Antibody Fv edits against a plasmid stabilization protein

The target is a plasmid stabilization protein from Anaerolineae, possibly a single domain of it.

Target sequence: MGYYNIEVDKEVCKDIRRLPGSIRQRVWKAIRSLENNITPHNSKELDTEKAGIQLDADSKLYRIRIGVWRIIYFVEEDYQQVSVLGVRKRPPYQYDDLKKLFDRIQ

Starting Fv, with heavy (H:) and light (L:) chains each numbered sequentially: VH: EVQLVESGGGLVQPGGSLRLSCAASGFTISNRSLSWVRQAPGKGLEWVSLISVLSKAFYADSVKGRFIISRDNSKNTLYLQMNSLRAEDTAVYYCARLRVKRPNAVWGQGTTVTVSS VL: DIQLTQSPSFLSASVGDRVTITCRASQGVNPILAWYQQKPGKAPKLLIYGTSSLQSGVPSRFSGSGSGTEFKLTISSLQPEDFATYYCQQLSNNGQATFGQGTRLEIK

Co-folded model of the target and the binder:
Amino acid sequence: MGYYNIEVDKEVCKDIRRLPGSIRQRVWKAIRSLENNITPHNSKELDTEKAGIQLDADSKLYRIRIGVWRIIYFVEEDYQQVSVLGVRKRPPYQYDDLKKLFDRIQ
Amino acid sequence: EVQLVESGGGLVQPGGSLRLSCAASGFTISNRSLSWVRQAPGKGLEWVSLISVLSKAFYADSVKGRFIISRDNSKNTLYLQMNSLRAEDTAVYYCARLRVKRPNAVWGQGTTVTVSS
Amino acid sequence: DIQLTQSPSFLSASVGDRVTITCRASQGVNPILAWYQQKPGKAPKLLIYGTSSLQSGVPSRFSGSGSGTEFKLTISSLQPEDFATYYCQQLSNNGQATFGQGTRLEIK
């Protein structure tokens, strides 16, 4: 069992603070839990090829589901790093939004 | 082809400063964490610093407060600003994309920093 | 912090010999290790990743094994080009790399 270091983008921190109070707490709890489990039962690996995102073999893009909200996060397995890139409402979340989100942290 | 090329090493007096550069080609530095590793003459490898995808910096205790890792994504270049240099900072400095679970680690050729009167 | 201790620190051997280098971790929670070869004036070269997986282009005489706190690099039949310094490496969860102190393999 390895622990991951969790980083949250500054814009994502602002977005989380704007969430309704009970959702905000659940989102933070889910993010902190990624330290111990990067693929909880409510996670899904995102299709980076369809999003036009090219990643190193070491890296994967995921989302976790909390009600109507999705937490988008990037994992580097060799470095044991998790980078939280965004919080989005489903729908109308789409593949070009994923690419824009990923590119924004660039 | 994936490549890292360091530059900026040289001779500097104790208390001085020096900025190292690491130009990357064949991959985008903003998509992954990158590290600086050093090796003093006749000694082993010592991790120095890492910059994350979100630009968070991590440092070995021996350099914390004196060294600053950064990057310029538009130039695809990693930097190490070394301040308050000491004789024990004398080493070859490598930038690296490290691996442990997966293949194809990438190391530059290294750049030599000598801290001496 | 995890410390990696290699043994032996120096090893003298002849071409054709079988040699084993041991890397011991101070804690048994990271079962995944990499091995590097370094020749004078050169950057380290990855030999083994994932404890036992051979990097592309590395001769099959190199192998890795181990788990828990003890890991081994084995060279089944030494060749002249194998005389170098060898390092084990792991990555911790804060992104810090830890290297063994090295094993210098010399010609007898």
């Amino acid at each position: 069992m390895g622990y991951y270091n969790i980083e949250v983008d500054k814009e994502v921190c602002k977005d989380i603070r704007r969430l309704p109070g009970s959702i905000r707490q659940r989102v933070w709890k889910a993010i902190r839990s990624l330290e111990n489990n990067i693929t909880p039962h409510n996670s899904k690996e995102l299709d980076t090829e369809k999003a036009g995102i090219q990643l190193d073999a070491d890296s994967k893009l995921y989302r976790i589901r909390i009600g109507v909200w999705r937490i988008i996060y990037f994992v580097e397995e060799d470095y044991q790093q998790v980078s939280v890139l965004g919080v989005r409402k489903r729908p109308p979340y789409q593949y070009d939004d994923l690419k824009k989100l990923f590119d924004r942290i660039q | 082809e994936v490549q890292l090329v360091e530059s900026g090493g040289g001779l500097v007096q104790p208390g001085g400063s020096l900025r190292l550069s690491c130009a990357a080609s064949g991959f985008t530095i903003s998509n992954r964490s990158l590290s600086w590793v050093r090796q003093a003459p006749g000694k082993g490898l010592e991790w120095v610093s890492l910059i994350s995808v979100l630009s968070k910096a991590f440092y070995a205790d021996s350099v914390k407060g004196r060294f600053i890792i950064s990057r310029d994504n538009s130039k695809n270049t990693l930097y190490l600003q070394m301040n308050s240099l000491r004789a024990e900072d004398t080493a070859v400095y490598y930038c690296a994309r490290l691996r442990v679970k997966r293949p194809n680690a990438v190391w530059g050729q290294g750049t030599t920093v000598t801290v001496s009167s | 912090d995890i410390q990696l201790t290699q043994s032996p620190s120096f090893l003298s051997a002849s071409v054709g010999d079988r040699v084993t280098i041991t890397c011991r971790a101070s804690q048994g929670v990271n079962p995944i290790l990499a091995w590097y070869q370094q020749k004078p004036g050169k950057a380290p070269k990855l030999l083994i990743y994932g404890t036992s997986s051979l990097q592309s282009g590395v001769p099959s005489r190199f192998s890795g094994s181990g788990s828990g706190t003890e890991f081994k690099l084995t060279i089944s039949s030494l060749q002249p080009e194998d005389f170098a310094t060898y390092y084990c490496q792991q990555l911790s969860n804060n992104g810090q790399a830890t290297f063994g102190q090295g094993t210098r393999l010399e010609i007898k």

Every structure and outcome here is a computed prediction, and none has been checked by experiment.

For the first candidate, H:S30E, predicted binding to the target is lower. H:Ser30, in CDR-H1, hydrogen bonds to and rests against Gln106, the last residue of the target chain. Glutamate keeps no steady contact, and H:Arg102 and L:Asn93 lose their hydrogen bonds to the target backbone. A longer, acidic side chain may be a poor fit beside the chain end. The starting design remains the incumbent.

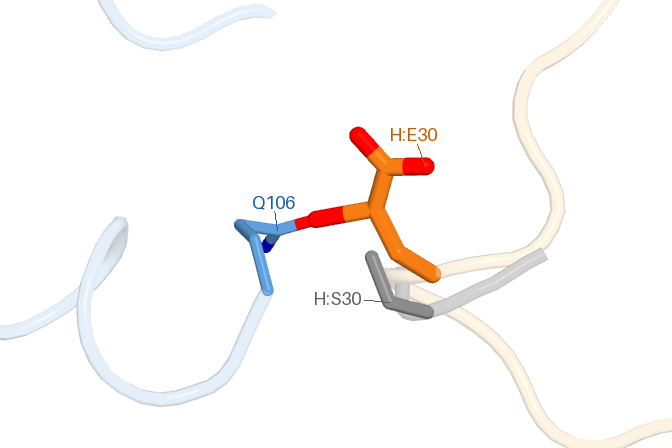
H:S30E beside target Gln106, with the old side chain in gray, the new one in orange and target residues in blue. Dashes in these pictures mark polar contacts in a single prediction; some don't hold up in repeat predictions, and the text doesn't count them.

Introduce H:L54S and what you get is a decline in predicted binding. H:Leu54, in CDR-H2, lies across target Glu7, Val8, Asp9, Ser83 and Ile105, where strand, loop and helix residues come together. Serine makes a hydrogen bond to Glu7 but keeps only the packing against Ile105. The new polar contact apparently cannot make up for the surface that leucine covers, and leucine stays.

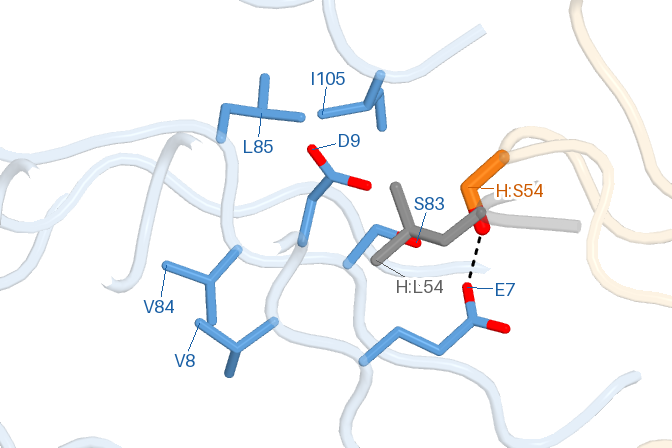
H:L54S with target Glu7, Val8, Asp9, Ser83 and Ile105.

Honestly, the H:K56R mutant looks like a wash in the predictions. Lysine and arginine at this CDR-H2 position both lie against target Glu7. The charge is the same and the guanidinium group finds no new partner, so the incumbent is unchanged.

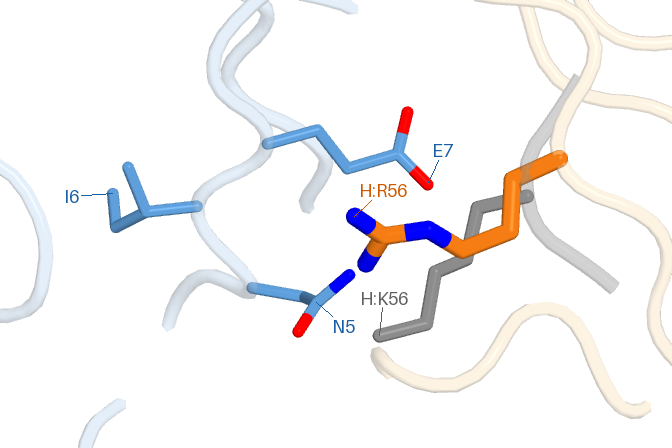
H:K56R near target Asn5, Ile6 and Glu7.

With H:S33G and H:S52D together, predicted binding is far lower. H:Ser33, in CDR-H1, hydrogen bonds to target Glu76 through both backbone and side chain and touches Tyr79, while H:Ser52, in CDR-H2, only grazes Glu7. The candidate cannot be placed reliably on the target, so there are no new contacts to read. Glycine removes a hydroxyl and aspartate brings negative charge near a glutamate, but their effects cannot be separated. Both are dropped.

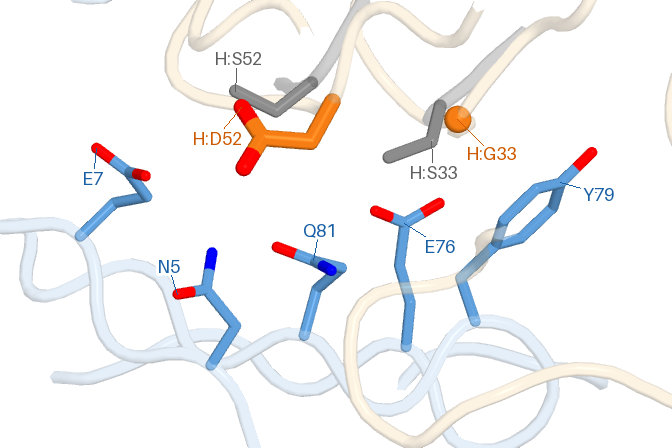
H:S33G and H:S52D laid onto the earlier design's pose, near target Glu7, Glu76 and Tyr79.

Make H:S33D alone and the result is a large decline in predicted binding. Again no dependable binding geometry emerges. The serine hydroxyl can donate a hydrogen bond to target Glu76, whereas aspartate would set one carboxylate against another. Repulsion is the likely explanation, and the edit is discarded.

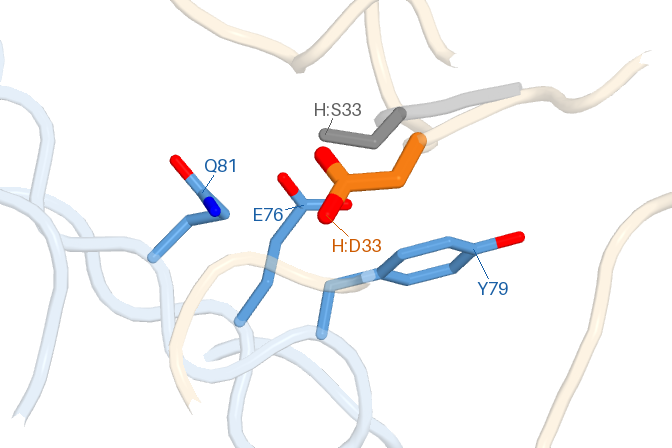
H:S33D laid onto the earlier design's pose, near target Glu76, Tyr79 and Gln81.

The H:S30V mutant looks like a step backward in predicted binding. Valine still touches target Gln106 but has no hydroxyl to form serine's hydrogen bond. Both replacements tried here so far are larger than serine, so size may matter as well as polarity. The incumbent stands.

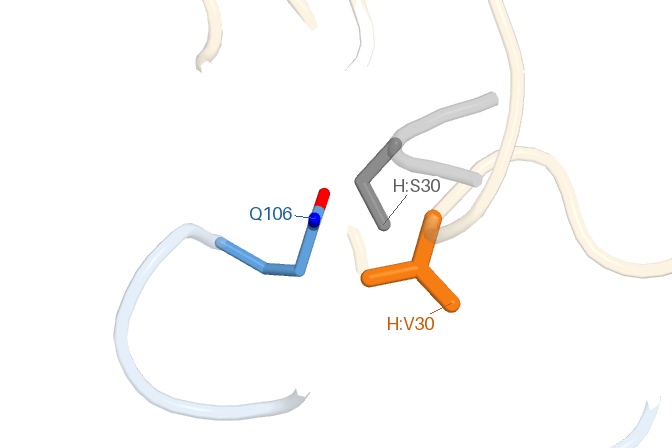
H:S30V beside target Gln106.

For L:N93S, predicted binding is about steady. L:Asn93, in CDR-L3, hydrogen bonds to the backbone of target Tyr3 and leans on Gln80. The shorter serine only brushes these residues and their neighbors. Losing the contacts costs so little that asparagine probably contributes only modestly, though with nothing gained it stays.

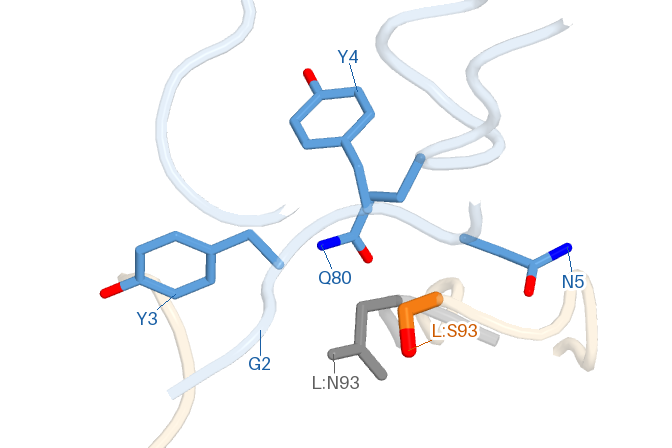
L:N93S near target Tyr3, Asn5 and Gln80.

Introduce H:S30G with H:R32G and you get no real shift in predicted binding. The serine's hold on target Gln106 disappears, as does the salt bridge from H:Arg32, also in CDR-H1, to Asp56. The glycines hardly reach the target. Neither side chain seems indispensable, although one edit could be masking the other. Tolerance of glycine suggests that the earlier losses at position 30 owe more to added bulk than to a missing hydrogen bond. Neither edit is kept.

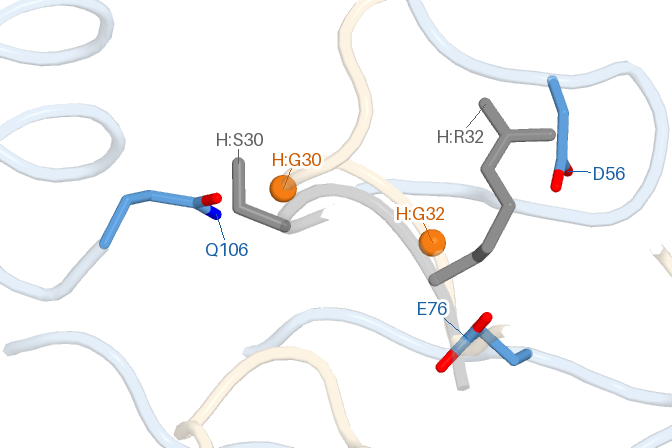
H:S30G and H:R32G near target Asp56, Glu76 and Gln106.

Judged by predicted binding, the H:N31Y mutant looks like an improvement. H:Asn31, in CDR-H1, touches only target Phe102. Tyrosine keeps that contact and extends to Ile53 and Leu55, spanning hydrophobic side chains from a helix and a loop. An aromatic ring plausibly covers this patch better than a short amide can. Next door, H:Arg32 gains salt bridges to Asp58 and Glu76, which may also help. This candidate becomes the incumbent.

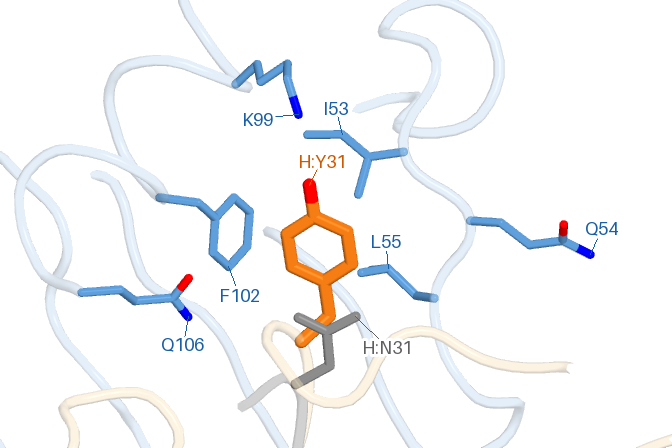
H:N31Y with target Ile53, Leu55 and Phe102.

For H:R102S, made on the tyrosine design, predicted binding is higher. H:Arg102, in CDR-H3, stretches over target Ala57, Asp58 and Asp78, with a hydrogen bond to the Ala57 backbone and a salt bridge to Glu77. Serine gives up that reach, retains the backbone hydrogen bond to Asp78 and adds one from its hydroxyl. Meanwhile H:Lys101 takes over the pairing with Glu77, and H:Arg99 pairs with Asp58. The loop may already carry enough positive charge, so that a neutral residue lets its neighbors engage. The new incumbent carries H:N31Y and H:R102S.

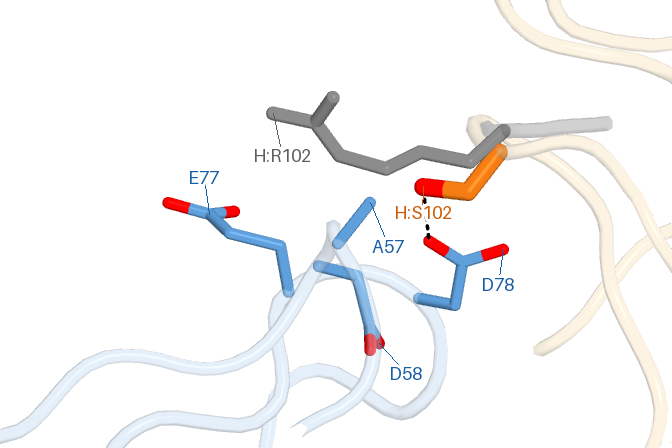
H:R102S with target Ala57, Asp58, Glu77 and Asp78.

Put in H:S102Y and there is no appreciable shift in predicted binding. Tyrosine keeps the backbone hydrogen bond to target Asp78, trades serine's side-chain bond for one to Glu77, and spreads over Ala57, Asp58 and both of those acids. Evidently a large residue fits, but covering this polar surface brings no net benefit. Serine stays.

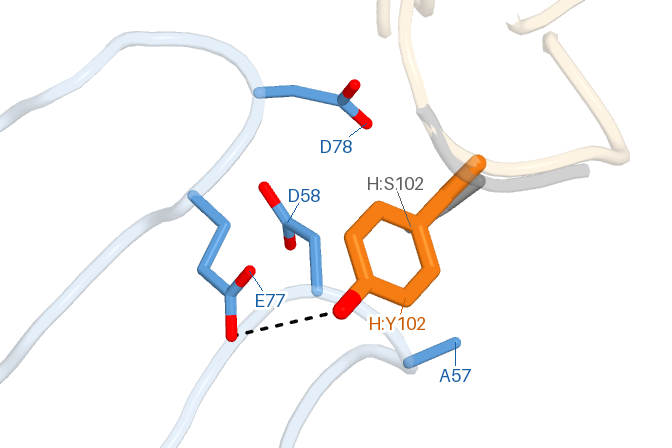
H:S102Y with target Ala57, Asp58, Glu77 and Asp78.

Honestly, H:S33I looks like a wash as modelled. Isoleucine loses the side-chain hydrogen bond to target Glu76, preserves the backbone one, and fits against Glu76, Tyr79 and Gln81. Extra packing may offset the missing hydroxyl. Set beside the aspartate result, this suggests that the position accepts neutral bulk far more readily than negative charge. The incumbent holds.

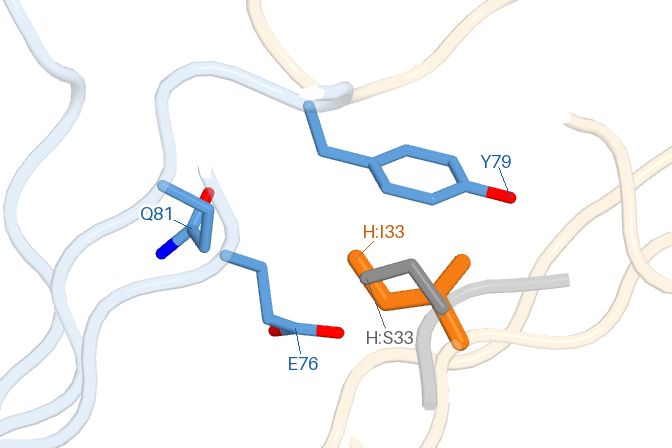
H:S33I with target Glu76, Tyr79 and Gln81.

For H:S102K, predicted binding is lower. Lysine forms a salt bridge with target Glu77 and contacts Asp58 and Asp78, keeping the backbone hydrogen bond to Asp78 but losing the one from serine's hydroxyl. Arginine and lysine now both trail serine while tyrosine matches it, which points to positive charge or flexibility rather than size alone. A salt bridge need not be a net gain when other basic residues are close by. The edit is dropped.

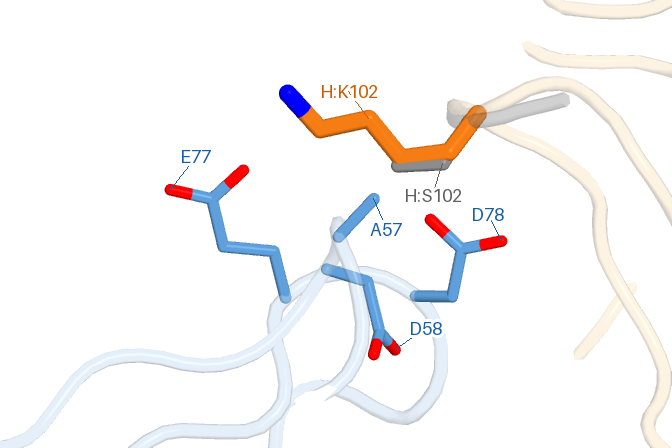
H:S102K with target Asp58, Glu77 and Asp78.

Swap in H:S102H and predicted binding shows little change. Histidine reproduces serine's backbone and side-chain hydrogen bonds to target Asp78 and also lies against Asp58 and Glu77. Being mostly uncharged at neutral pH, it fits the apparent preference for a neutral polar residue here. It does not displace the incumbent.

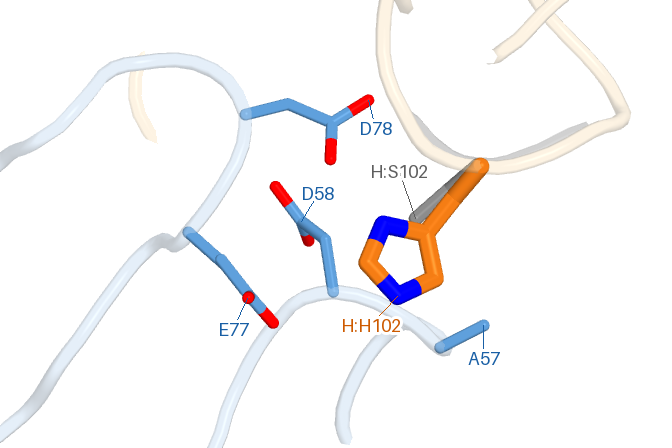
H:S102H with target Asp58, Glu77 and Asp78.

The H:R97T mutant comes out about even in predicted binding. H:Arg97, at the base of CDR-H3, forms a salt bridge with target Asp56, and threonine has no lasting contact. H:Ser102 also lets go of Asp78. In exchange, H:Arg99 pairs with Glu76 and H:Asn104 settles against Asp56, so the loop may be compensating by rearranging. Arginine is retained.

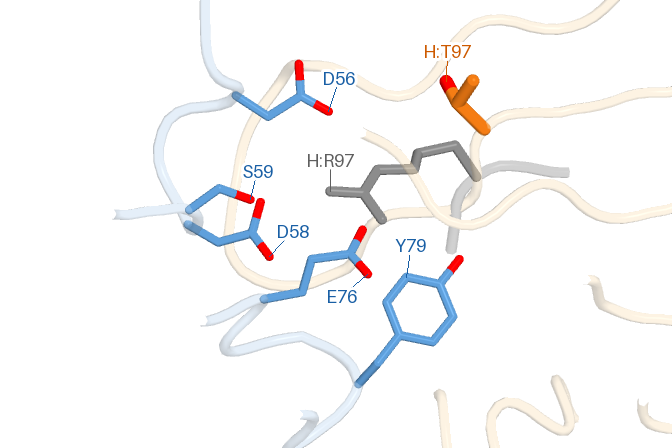
H:R97T near target Asp56, Asp58 and Glu76.

For L:L91Y, predicted binding is lower. L:Leu91, in CDR-L3, sits against target Asp78 and Tyr79, and tyrosine touches the same residues, so its own contacts do not explain the loss. Elsewhere, L:Asn93 loses its contacts with Tyr3 and Gln80, and H:Lys101 its salt bridge to Glu77. The larger ring may be nudging the neighboring loops out of place. Leucine stays.

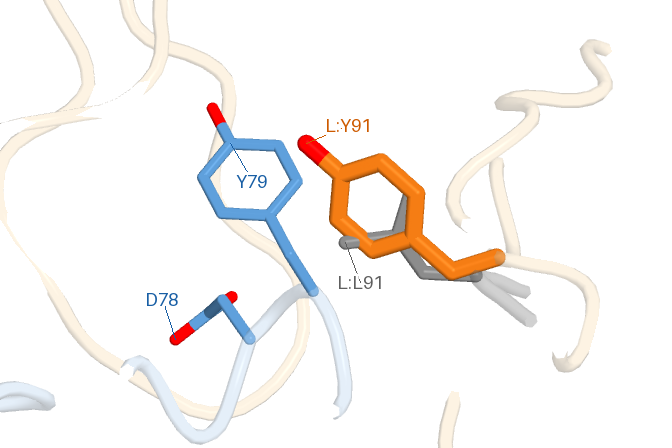
L:L91Y with target Asp78 and Tyr79.

Introduce H:S33T with L:N93R and what you get is an improvement in predicted binding. Threonine preserves serine's hydrogen bonds to target Glu76 and its contact with Tyr79 while adding a methyl group. In the incumbent, L:Asn93 hydrogen bonds to the backbone of Gly2 and Tyr3 and, through its own backbone, to Gln81. Arginine instead bonds to the backbone of Gly2 and Tyr4, keeps the packing on Asn5 and Gln80, and reaches Met1. Its length may suit the target's N-terminal stretch, but neither edit is tested alone, so the credit belongs to the pair. Both join the incumbent.

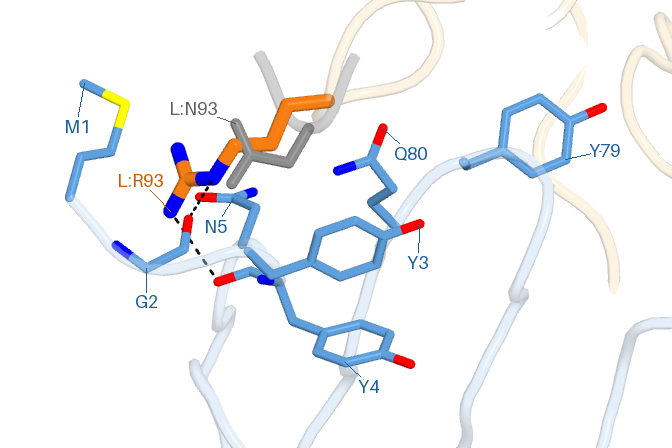
L:N93R with target Met1, Gly2, Tyr4, Asn5 and Gln80.

On that background, the H:R97K mutant looks like a wash in predicted binding. Lysine rests against target Asp56 and forms a salt bridge with it, just as arginine does. Together with the threonine result, this marks a forgiving position, and the incumbent is unchanged.

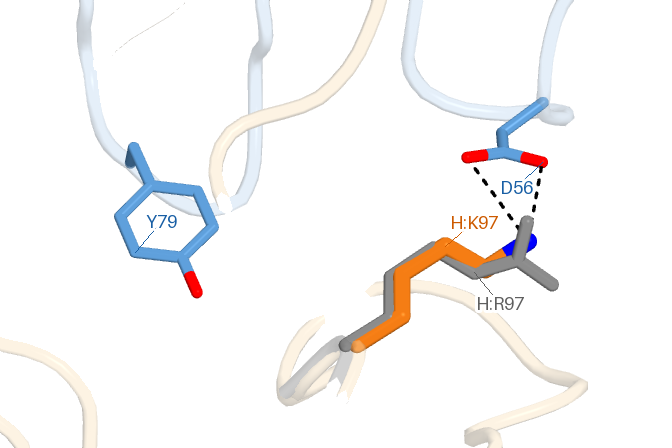
H:R97K near target Asp56 and Tyr79.

The best design overall carries H:N31Y, H:S33T, H:R102S and L:N93R. It is predicted to bind far better than the starting Fv, and its modelled interface is a confident one.

Final sequence: VH: EVQLVESGGGLVQPGGSLRLSCAASGFTISYRTLSWVRQAPGKGLEWVSLISVLSKAFYADSVKGRFIISRDNSKNTLYLQMNSLRAEDTAVYYCARLRVKSPNAVWGQGTTVTVSS VL: DIQLTQSPSFLSASVGDRVTITCRASQGVNPILAWYQQKPGKAPKLLIYGTSSLQSGVPSRFSGSGSGTEFKLTISSLQPEDFATYYCQQLSRNGQATFGQGTRLEIK

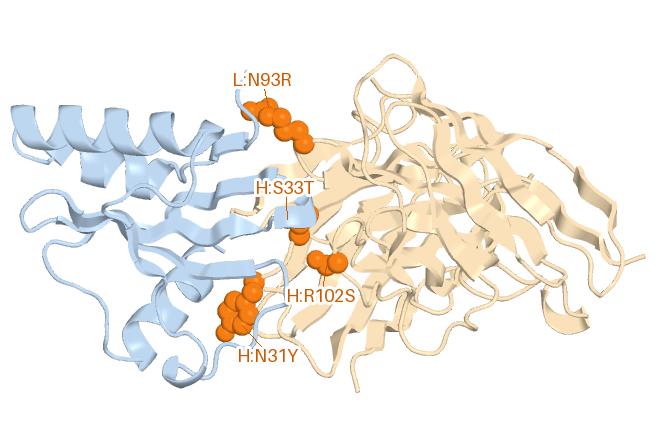
The final complex, with the target in pale blue, the binder in pale orange and the side chains that differ from the start as orange spheres.

The predictions favor a binder that covers the target's hydrophobic spots and meets its acidic surface with well-placed hydrogen bond donors. They favor an aromatic ring at H:31 across Ile53, Leu55 and Phe102, leucine at H:54 between the Glu7 to Asp9 segment and Ile105, and leucine at L:91 against Asp78 and Tyr79. H:33 needs a neutral residue facing Glu76. Threonine there is favored in combination with arginine at L:93, which reaches the backbone near the target's N-terminus.

CDR-H3 holds Asp78 and Tyr79 largely through backbone hydrogen bonds, while H:Arg99 and H:Lys101 pair with the surrounding acids. H:102 does best with a neutral polar side chain, and serine is enough. H:56 and H:97 accept either lysine or arginine, and the salt bridge from H:97 appears dispensable.

Above all, the predictions argue against an acid at H:33. They also disfavor the combination of glycine at H:33 and aspartate at H:52, glutamate or valine at H:30, shrinking H:54 to serine, and enlarging L:91 to tyrosine. Acidic as this face of the target is, they favor leaving lysine and arginine out of H:102.